Client: What does the starting design look like, and how does it sit? The target is the bacterial large ribosomal subunit protein bL25, and the binder is a nanobody.

Target sequence: MSNFSLPAETRAKTGKGASRALRREGRVPVVVYGGNAEPVAAHVEEKELVRLLNTGNFFDGEVEIVVDGAAVKTVAKDVAVHPVTDRPEHVDFLRV

Starting design: QVQLVESGGGLVQPGGSLRLSCAASGSIFRLKDVGWYRQAPGEQRESVASMYHGDITEYADSVKGRFTISRDNAKNTVALQMNSLKPEDTAVYYCHALRIRRGDIYEYWGQGTQVTVSS

Structure prediction before any mutation:
Amino acid sequence: MSNFSLPAETRAKTGKGASRALRREGRVPVVVYGGNAEPVAAHVEEKELVRLLNTGNFFDGEVEIVVDGAAVKTVAKDVAVHPVTDRPEHVDFLRV
Amino acid sequence: QVQLVESGGGLVQPGGSLRLSCAASGSIFRLKDVGWYRQAPGEQRESVASMYHGDITEYADSVKGRFTISRDNAKNTVALQMNSLKPEDTAVYYCHALRIRRGDIYEYWGQGTQVTVSS
Repeated sequence: MSNFSLPAETRAKTGKGASRALRREGRVPVVVYGGNAEPVAAHVEEKELVRLLNTGNFFDGEVEIVVDGAAVKTVAKDVAVHPVTDRPEHVDFLRV
Repeated sequence: QVQLVESGGGLVQPGGSLRLSCAASGSIFRLKDVGWYRQAPGEQRESVASMYHGDITEYADSVKGRFTISRDNAKNTVALQMNSLKPEDTAVYYCHALRIRRGDIYEYWGQGTQVTVSS
């Protein structure tokens, strides 16, 4: 199976307004959940996420989320995009 | 805001069965995962069974083949069928739910229900 790799940085699990600041700085909030483990809130570089989305295979394969150098195998479950610009606003990843 | 209420705990002999139920005040369809955790005295709380959107299930290795998680969207409940119970299953069992909204994580816990497996 083709694996995508996506570097990520941790963030607070909640924080109104922080998502807009992240997106202004070219980062997209993400959540990694499931796998009988605590959910992880993180953010990824928008440019890298868009590159993977444009492959056309993003939802068909596993995505390796790399948080602080530790890789977590996931599949993308939800992507929200801005209705006008089509820029990604947040992504939810389920551990596999 | 989601509120979770457990029921169905009790005392049972080894090899027996119990069925736990968790009633939710909000729609469980909107939750990213729903499931059960347990905590024995002096131990850390551990995940027992989880159900994700799309009816994907996961179980702790110690309960595979003995416990079954299910949901009833019409009654807005999640159940845990526990068969072949062992003394090691003695713990307080908690219903847990996760909601992710616009990148924010919200966790909800029930009050817990005691399960005691003893001869």

Consultant: The structures and all effects on binding are a model's presumably reasonable guesses, not measurements. Numbering runs sequentially along each chain.

In the binder's CDR3, Leu98, Ile100 and Ile105 cover a patch formed by target Val31, Tyr33, Pro39 and Ala41, while the backbones of Gly103 and Ile105 hydrogen-bond to target Arg11 and Lys13. Lys32 in CDR1 forms salt bridges with target Asp78 and Asp92. CDR2 and framework Ser47 meet the target's loop from Gly34 to Asn36.

Client: What happens with Asp33 to Glu and Asp104 to Glu?

Consultant: The pair is predicted to improve binding greatly and becomes the best design so far. In CDR3, Asp104 only rests on target Thr14; the longer Glu also reaches Gly15 and hydrogen-bonds to the backbone of Gly15 and Lys16. Glu33 in CDR1 has no steady contact, while binder His53 gains a hydrogen bond to target Tyr33. The added reach at 104 may help, but neither change is tested alone.

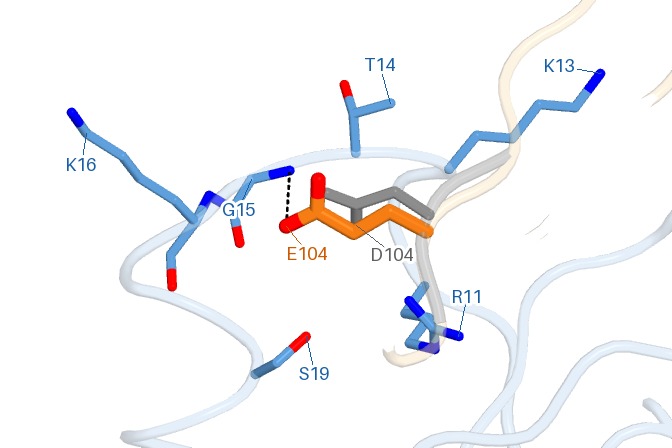
Asp104 to Glu near target Thr14, Gly15 and Lys16, with the old side chain gray, the new one orange and target residues blue. In every panel, a dashed line is a polar contact in that particular model; the text follows the consensus of the predictions, so the two can differ.

Client: On that design, how about Ile56 to Val and Ile100 to Pro?

Consultant: The calculation strongly disfavors them, and finds no reliable pose. Ile56 in CDR2 only grazes the target, whereas Ile100 lies against target Val31, Tyr33 and Asp92. Proline there is the likelier problem, since it offers less reach and constrains the loop's backbone.

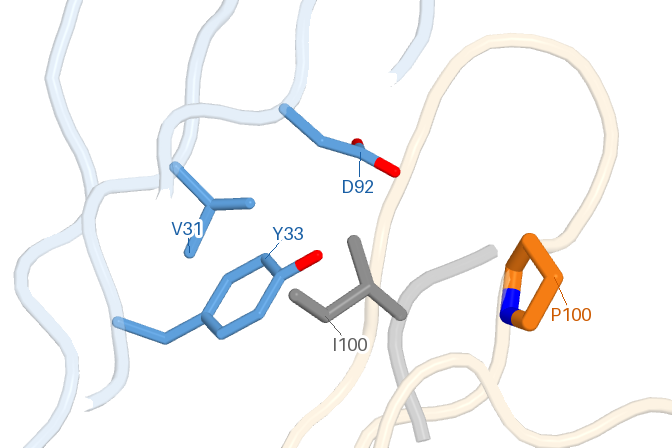
Ile100 to Pro beside target Val31, Tyr33 and Asp92.

Client: And Lys32 to Asn with Arg102 to Tyr?

Consultant: That candidate is less likely to bind, by the model. Short, neutral Asn32 still touches target Tyr33 but loses the salt bridges to Asp78 and Asp92, a plausible cost. Tyr102 in CDR3 gains contact with target His90, yet binder Ile105 and Glu107 lose their bonds to target Lys13.

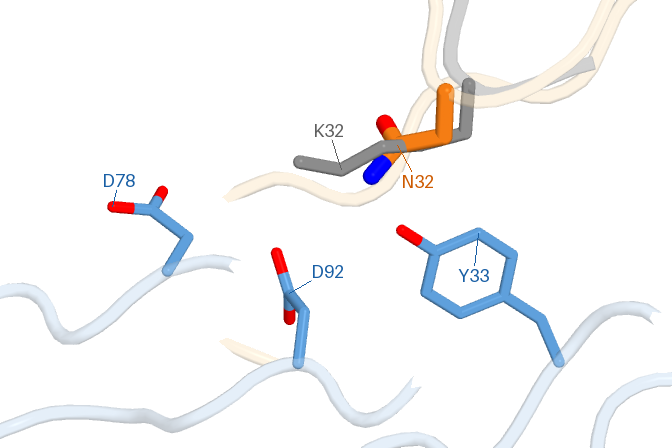
Lys32 to Asn near target Tyr33, Asp78 and Asp92.

Client: What about Glu58 to Met, Ile100 to Leu and Glu107 to His?

Consultant: Together they are predicted to impair binding. Met58 in CDR2 gives up hydrogen bonds to the backbone of target Gly35 and Asn36, while Leu100 keeps the same neighbors as Ile. His107 loses the salt bridge to target Lys13, and binder Ile105 loses its backbone bond there, so a looser hold on Lys13 may contribute.

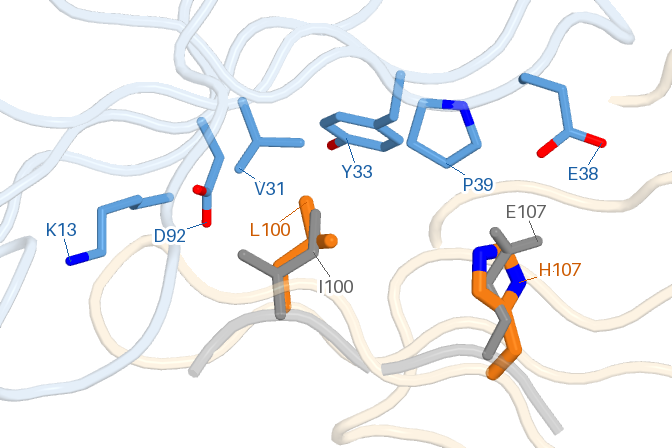
Ile100 to Leu and Glu107 to His, with target Lys13, Val31, Tyr33, Pro39 and Asp92.

Client: Suppose Arg102 to Tyr comes with Gly103 to Leu?

Consultant: Binding is predicted to suffer badly, with no dependable placement. Tyr102 allows a pose in an earlier candidate, so suspicion falls on Leu103. Glycine hydrogen-bonds to target Arg11 through its backbone, and a side chain may crowd that spot or hinder the loop's turn.

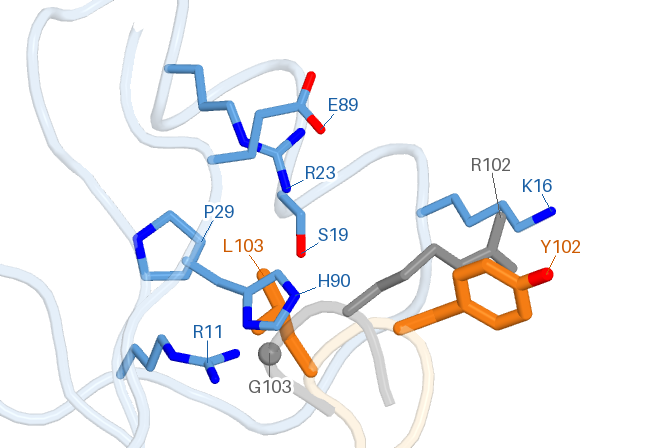
Gly103 to Leu and Arg102 to Tyr near target Arg11, Ser19, Arg23 and His90.

Client: How do Ile56 to Asn and Arg102 to Asn fare?

Consultant: They are disfavored by the calculation. Both positions have only glancing contact before and after, so direct contacts explain little. Elsewhere, binder His53 loses target Tyr33 and Lys77, while Tyr52 regains a hydrogen bond to target Gly35.

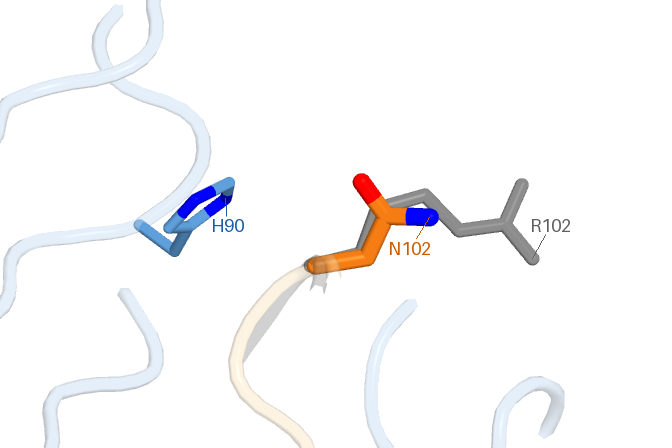
Arg102 to Asn beside target His90.

Client: Take Glu58 to Asp, Gly103 to Leu and Glu107 to Asp.

Consultant: This combination is far less likely to bind, by the model, and has no convincing pose. The shorter acids may fall short of their target partners, Gly35 and Asn36 for position 58 and Lys13 for 107. But Leu103 is shared with another candidate that loses its pose, making it the stronger suspect.

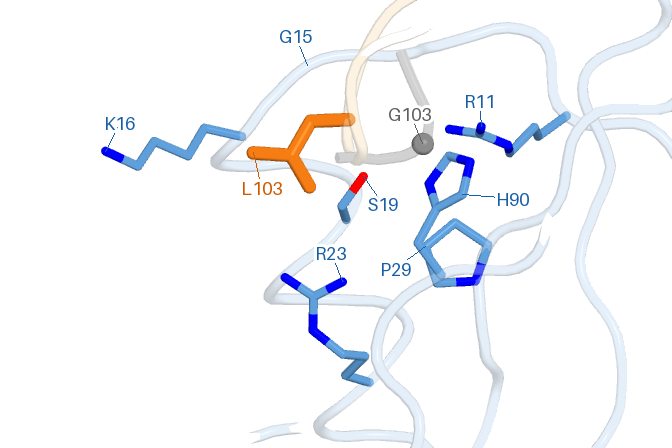
Gly103 to Leu among target Arg11, Ser19, Pro29 and His90.

Client: What do Glu58 to Met and Glu104 to Ser do?

Consultant: Predicted binding is about unchanged, and the best design so far stays. Met58 trades hydrogen bonds for packing against target Gly35 and Leu94. Ser104 keeps target Thr14 but loses the bonds to Gly15 and Lys16. Neither glutamate appears essential, which tempers the case for Glu104, though opposing effects could cancel.

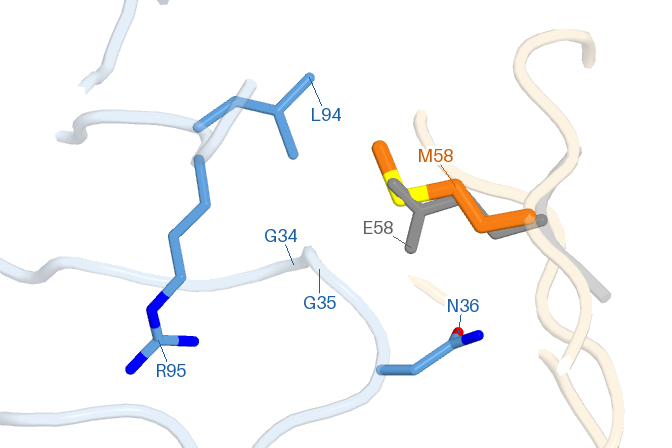
Glu58 to Met near target Gly35, Asn36 and Leu94.

Client: And Glu58 to Ile with Gly103 to His?

Consultant: The calculation disfavors this heavily. Ile58 only brushes target Gly35. His103 keeps the backbone bond to target Arg11 and adds contacts with Ser19, Pro29 and His90, but binder Tyr106 leaves target Thr14 and Glu107 loses its salt bridge to Lys13. Bulk at 103 may gain local contacts by displacing the rest of the loop.

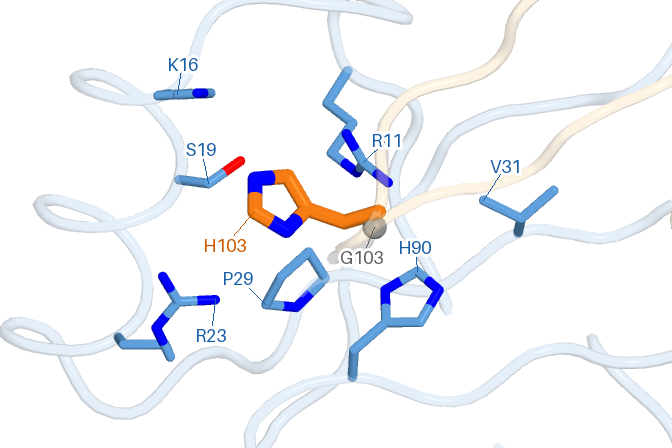
Gly103 to His near target Arg11, Ser19, Pro29 and His90.

Client: What comes of Phe29 to Ser, Asp55 to Gly and Ile56 to Arg?

Consultant: These are favored by the calculation, and all carry forward in the new best design so far. Positions 29 in CDR1 and 55 in CDR2 have no steady contact either way. Where Ile56 skims target Lys77 and Leu94, the long Arg hydrogen-bonds to the backbone of Arg95. Binder Tyr52 also regains its bond to target Gly35, while His53 loses its contacts. Arg56 is a plausible contributor, though not isolated.

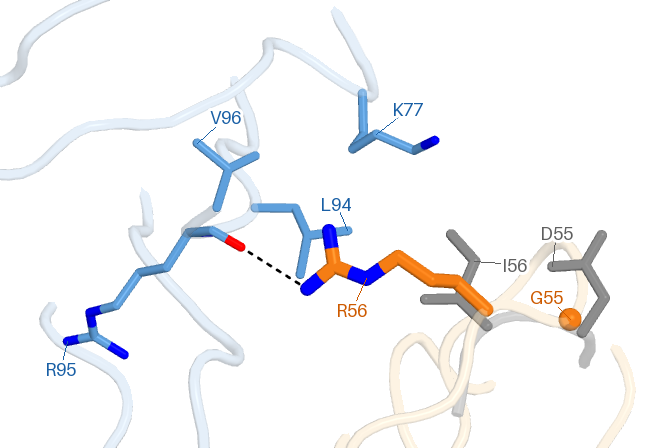
Ile56 to Arg and Asp55 to Gly near target Lys77, Leu94 and Arg95.

Client: From there, what about Lys32 to Arg and Ile105 to Glu?

Consultant: They are predicted to impair binding severely, leaving no trustworthy pose. Arg32 keeps the charge that suits target Asp78 and Asp92, albeit in a bulkier shape. Glu105 would put a charge where Ile sits against nonpolar target Val31, Pro39 and Ala41, probably the greater cost.

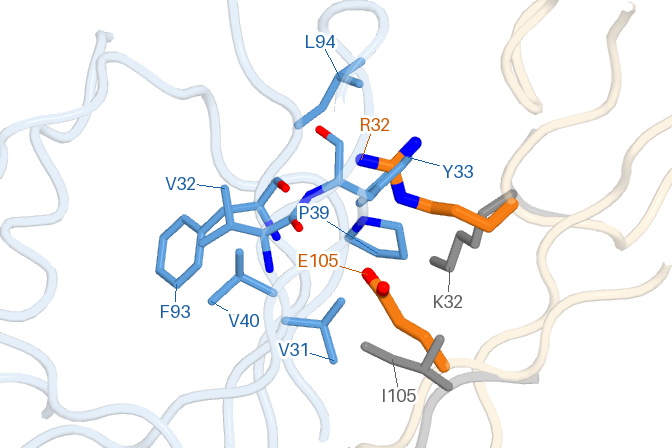
Ile105 to Glu and Lys32 to Arg, laid onto the earlier design's pose, with target Val31, Tyr33 and Pro39.

Client: How about Glu104 to Asp and Ile105 to His?

Consultant: By the model, that pair is much less likely to bind. Asp104 gains a salt bridge to target Arg11, though it loses the bond to Lys16. His105 keeps target Val31 and Pro39 but loses Ala41 and the backbone pairing with Lys13, and binder Glu107's salt bridge goes too. A flat, polar ring seems a poor fit for this patch.

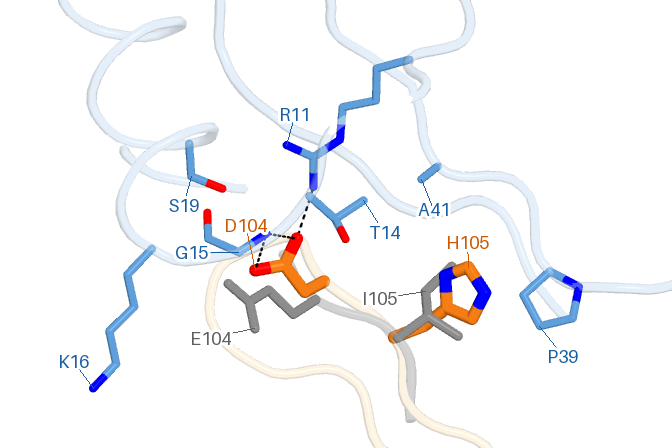
Glu104 to Asp and Ile105 to His, with target Arg11, Thr14, Pro39 and Ala41.

Client: And Ile100 to Asn with Ile105 to Thr?

Consultant: The predicted loss of binding is large, and no pose is credible. Both isoleucines normally shield target Val31 and its neighbors. Smaller, polar side chains presumably cover that surface poorly, though their shares cannot be separated.

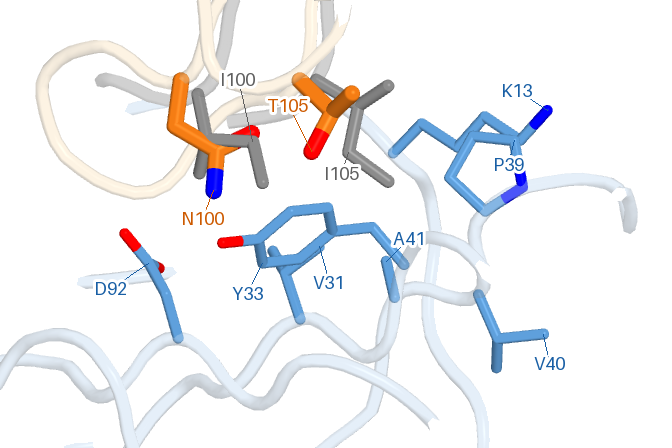
Ile105 to Thr and Ile100 to Asn, laid onto the earlier design's pose, near target Val31, Tyr33 and Pro39.

Client: What happens with Lys32 to Tyr and Glu104 to Ser?

Consultant: This is strongly disfavored by the calculation, which cannot place the binder with confidence. Ser104 appears earlier in a candidate with no net cost, pointing toward Tyr32. Its bulky, neutral ring cannot replace lysine's salt bridges to target Asp78 and Asp92.

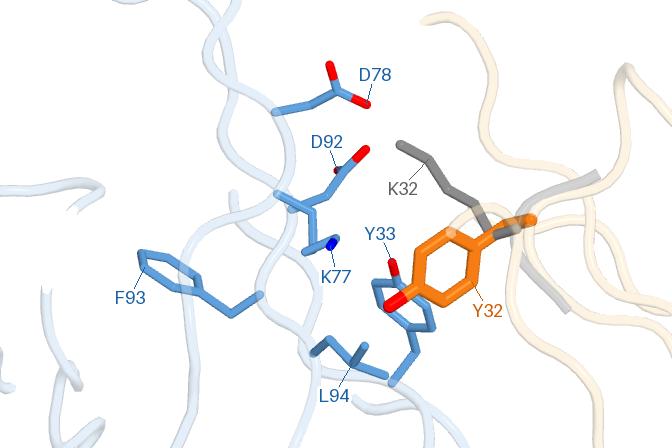
Lys32 to Tyr, laid onto the earlier design's pose, near target Tyr33, Asp78 and Asp92.

Client: Consider Lys32 to Ile and Tyr52 to Glu.

Consultant: The model makes binding less likely. Ile32 retains target Tyr33 but forfeits the salt bridges. In CDR2, Glu52 still touches target Leu94, yet loses the ring's packing on Gly34 and its hydrogen bond to Gly35. Either loss could matter.

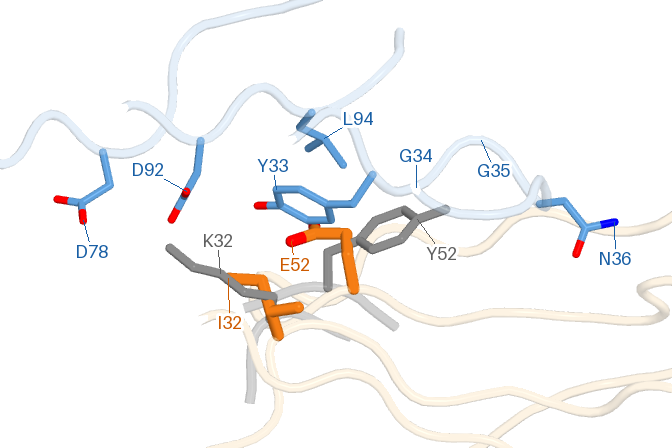
Tyr52 to Glu and Lys32 to Ile, with target Gly34, Gly35, Asp78, Asp92 and Leu94.

Client: What about Tyr52 to Gly and Glu58 to Tyr?

Consultant: They are predicted to impair binding sharply. Gly52 has no steady contact, Tyr58 lies on target Gly35 without glutamate's hydrogen bond, and binder Arg56 loses its bond to target Arg95. A ring at 58 apparently cannot stand in for the one at 52.

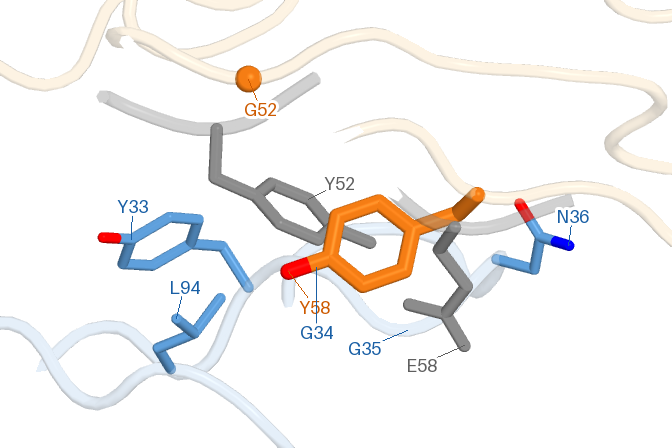
Glu58 to Tyr and Tyr52 to Gly near target Gly34, Gly35 and Leu94.

Client: And His53 to Gln with Glu104 to Asp?

Consultant: The calculation is essentially indifferent, so neither is kept. Position 53 in CDR2 has no steady contact either way, and Asp104 holds target Thr14 without the bonds to Gly15 and Lys16. This suggests that His105 is the main liability in its earlier pairing with Asp104.

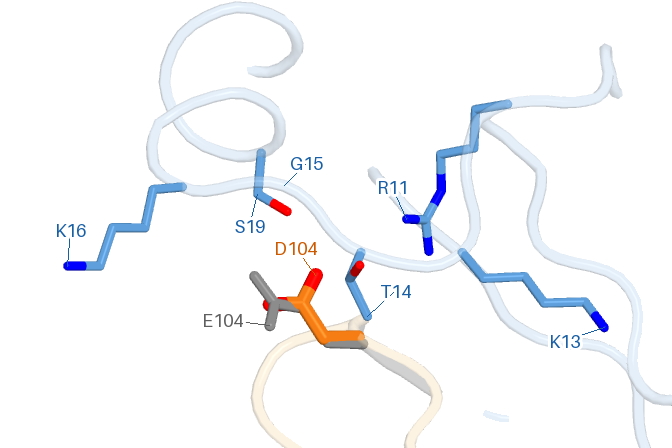
Glu104 to Asp near target Thr14, Gly15 and Lys16.

Client: How do Glu58 to Asp and Arg102 to Lys fare?

Consultant: They are predicted to improve binding, giving a new best design so far. Asp58 loses the hydrogen bond to target Gly35 and only grazes that loop. Lys102 stays positive and lightly touches target Ser19, Arg23 and His90. The contacts do not explain the gain.

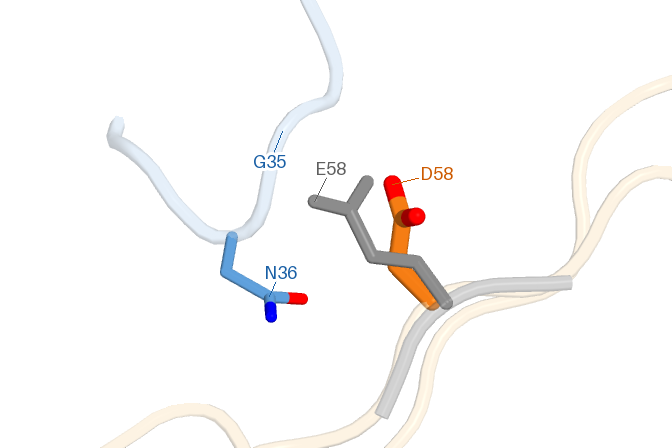
Glu58 to Asp beside target Gly35 and Asn36.

Client: On that design, what about Ile100 to Ser, Lys102 to Glu and Tyr106 to His?

Consultant: That candidate is far less likely to bind, by the model. Ser100 hydrogen-bonds to target Asp92 but gives up Val31 and Tyr33. Glu102 stays peripheral, His106 loses tyrosine's contact with target Thr14, and binder Ile105 detaches from target Lys13. New salt bridges form elsewhere, but seemingly cannot make up for the lost packing and backbone pairing.

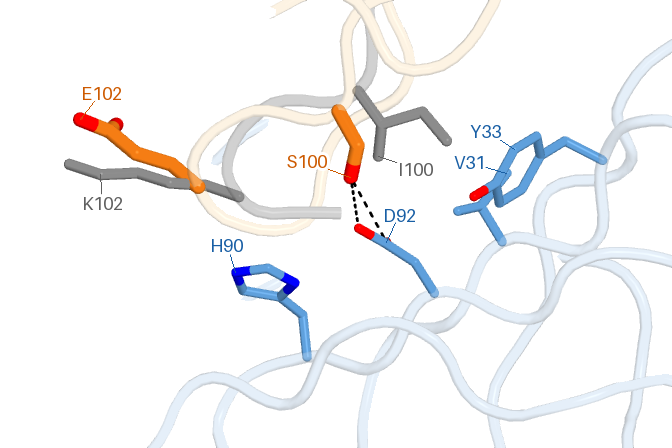
Ile100 to Ser and Lys102 to Glu near target Val31, Tyr33, His90 and Asp92.

Client: Which design is best overall?

Consultant: The one carrying Phe29 to Ser, Asp33 to Glu, Asp55 to Gly, Ile56 to Arg, Glu58 to Asp, Arg102 to Lys and Asp104 to Glu. It has a confidently modelled interface and is predicted to bind far better than the start.

Final design: QVQLVESGGGLVQPGGSLRLSCAASGSISRLKEVGWYRQAPGEQRESVASMYHGGRTDYADSVKGRFTISRDNAKNTVALQMNSLKPEDTAVYYCHALRIRKGEIYEYWGQGTQVTVSS

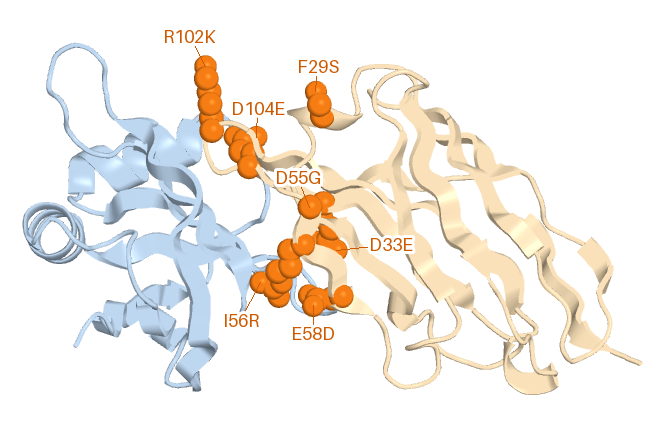
The whole final complex, with the target pale blue, the binder pale orange and side chains that differ from the start as orange spheres.

Client: So what does this target want from a binder?

Consultant: The predictions favor nonpolar side chains at binder positions 100 and 105, here isoleucines, covering target Val31, Tyr33, Pro39 and Ala41 alongside binder Leu98. They favor glycine at 103 and a CDR3 that lies along the target's loop, with Ile105 pairing backbones with target Lys13, Glu107 meeting its charge and Tyr106 resting on target Thr14. Outside CDR3, they favor Lys32 facing target Asp78 and Asp92, Tyr52 over target Gly34 and Leu94, and possibly Arg56 reaching the backbone of target Arg95. Binder positions 58 and 104 look more forgiving.

Since changes always come in groups, these assignments are inferences. The predictions argue against polar residues on the nonpolar patch, proline at 100, bulk at 103, removing the charge at 32 or the ring at 52, and gaining new contacts at the expense of the hold on target Lys13.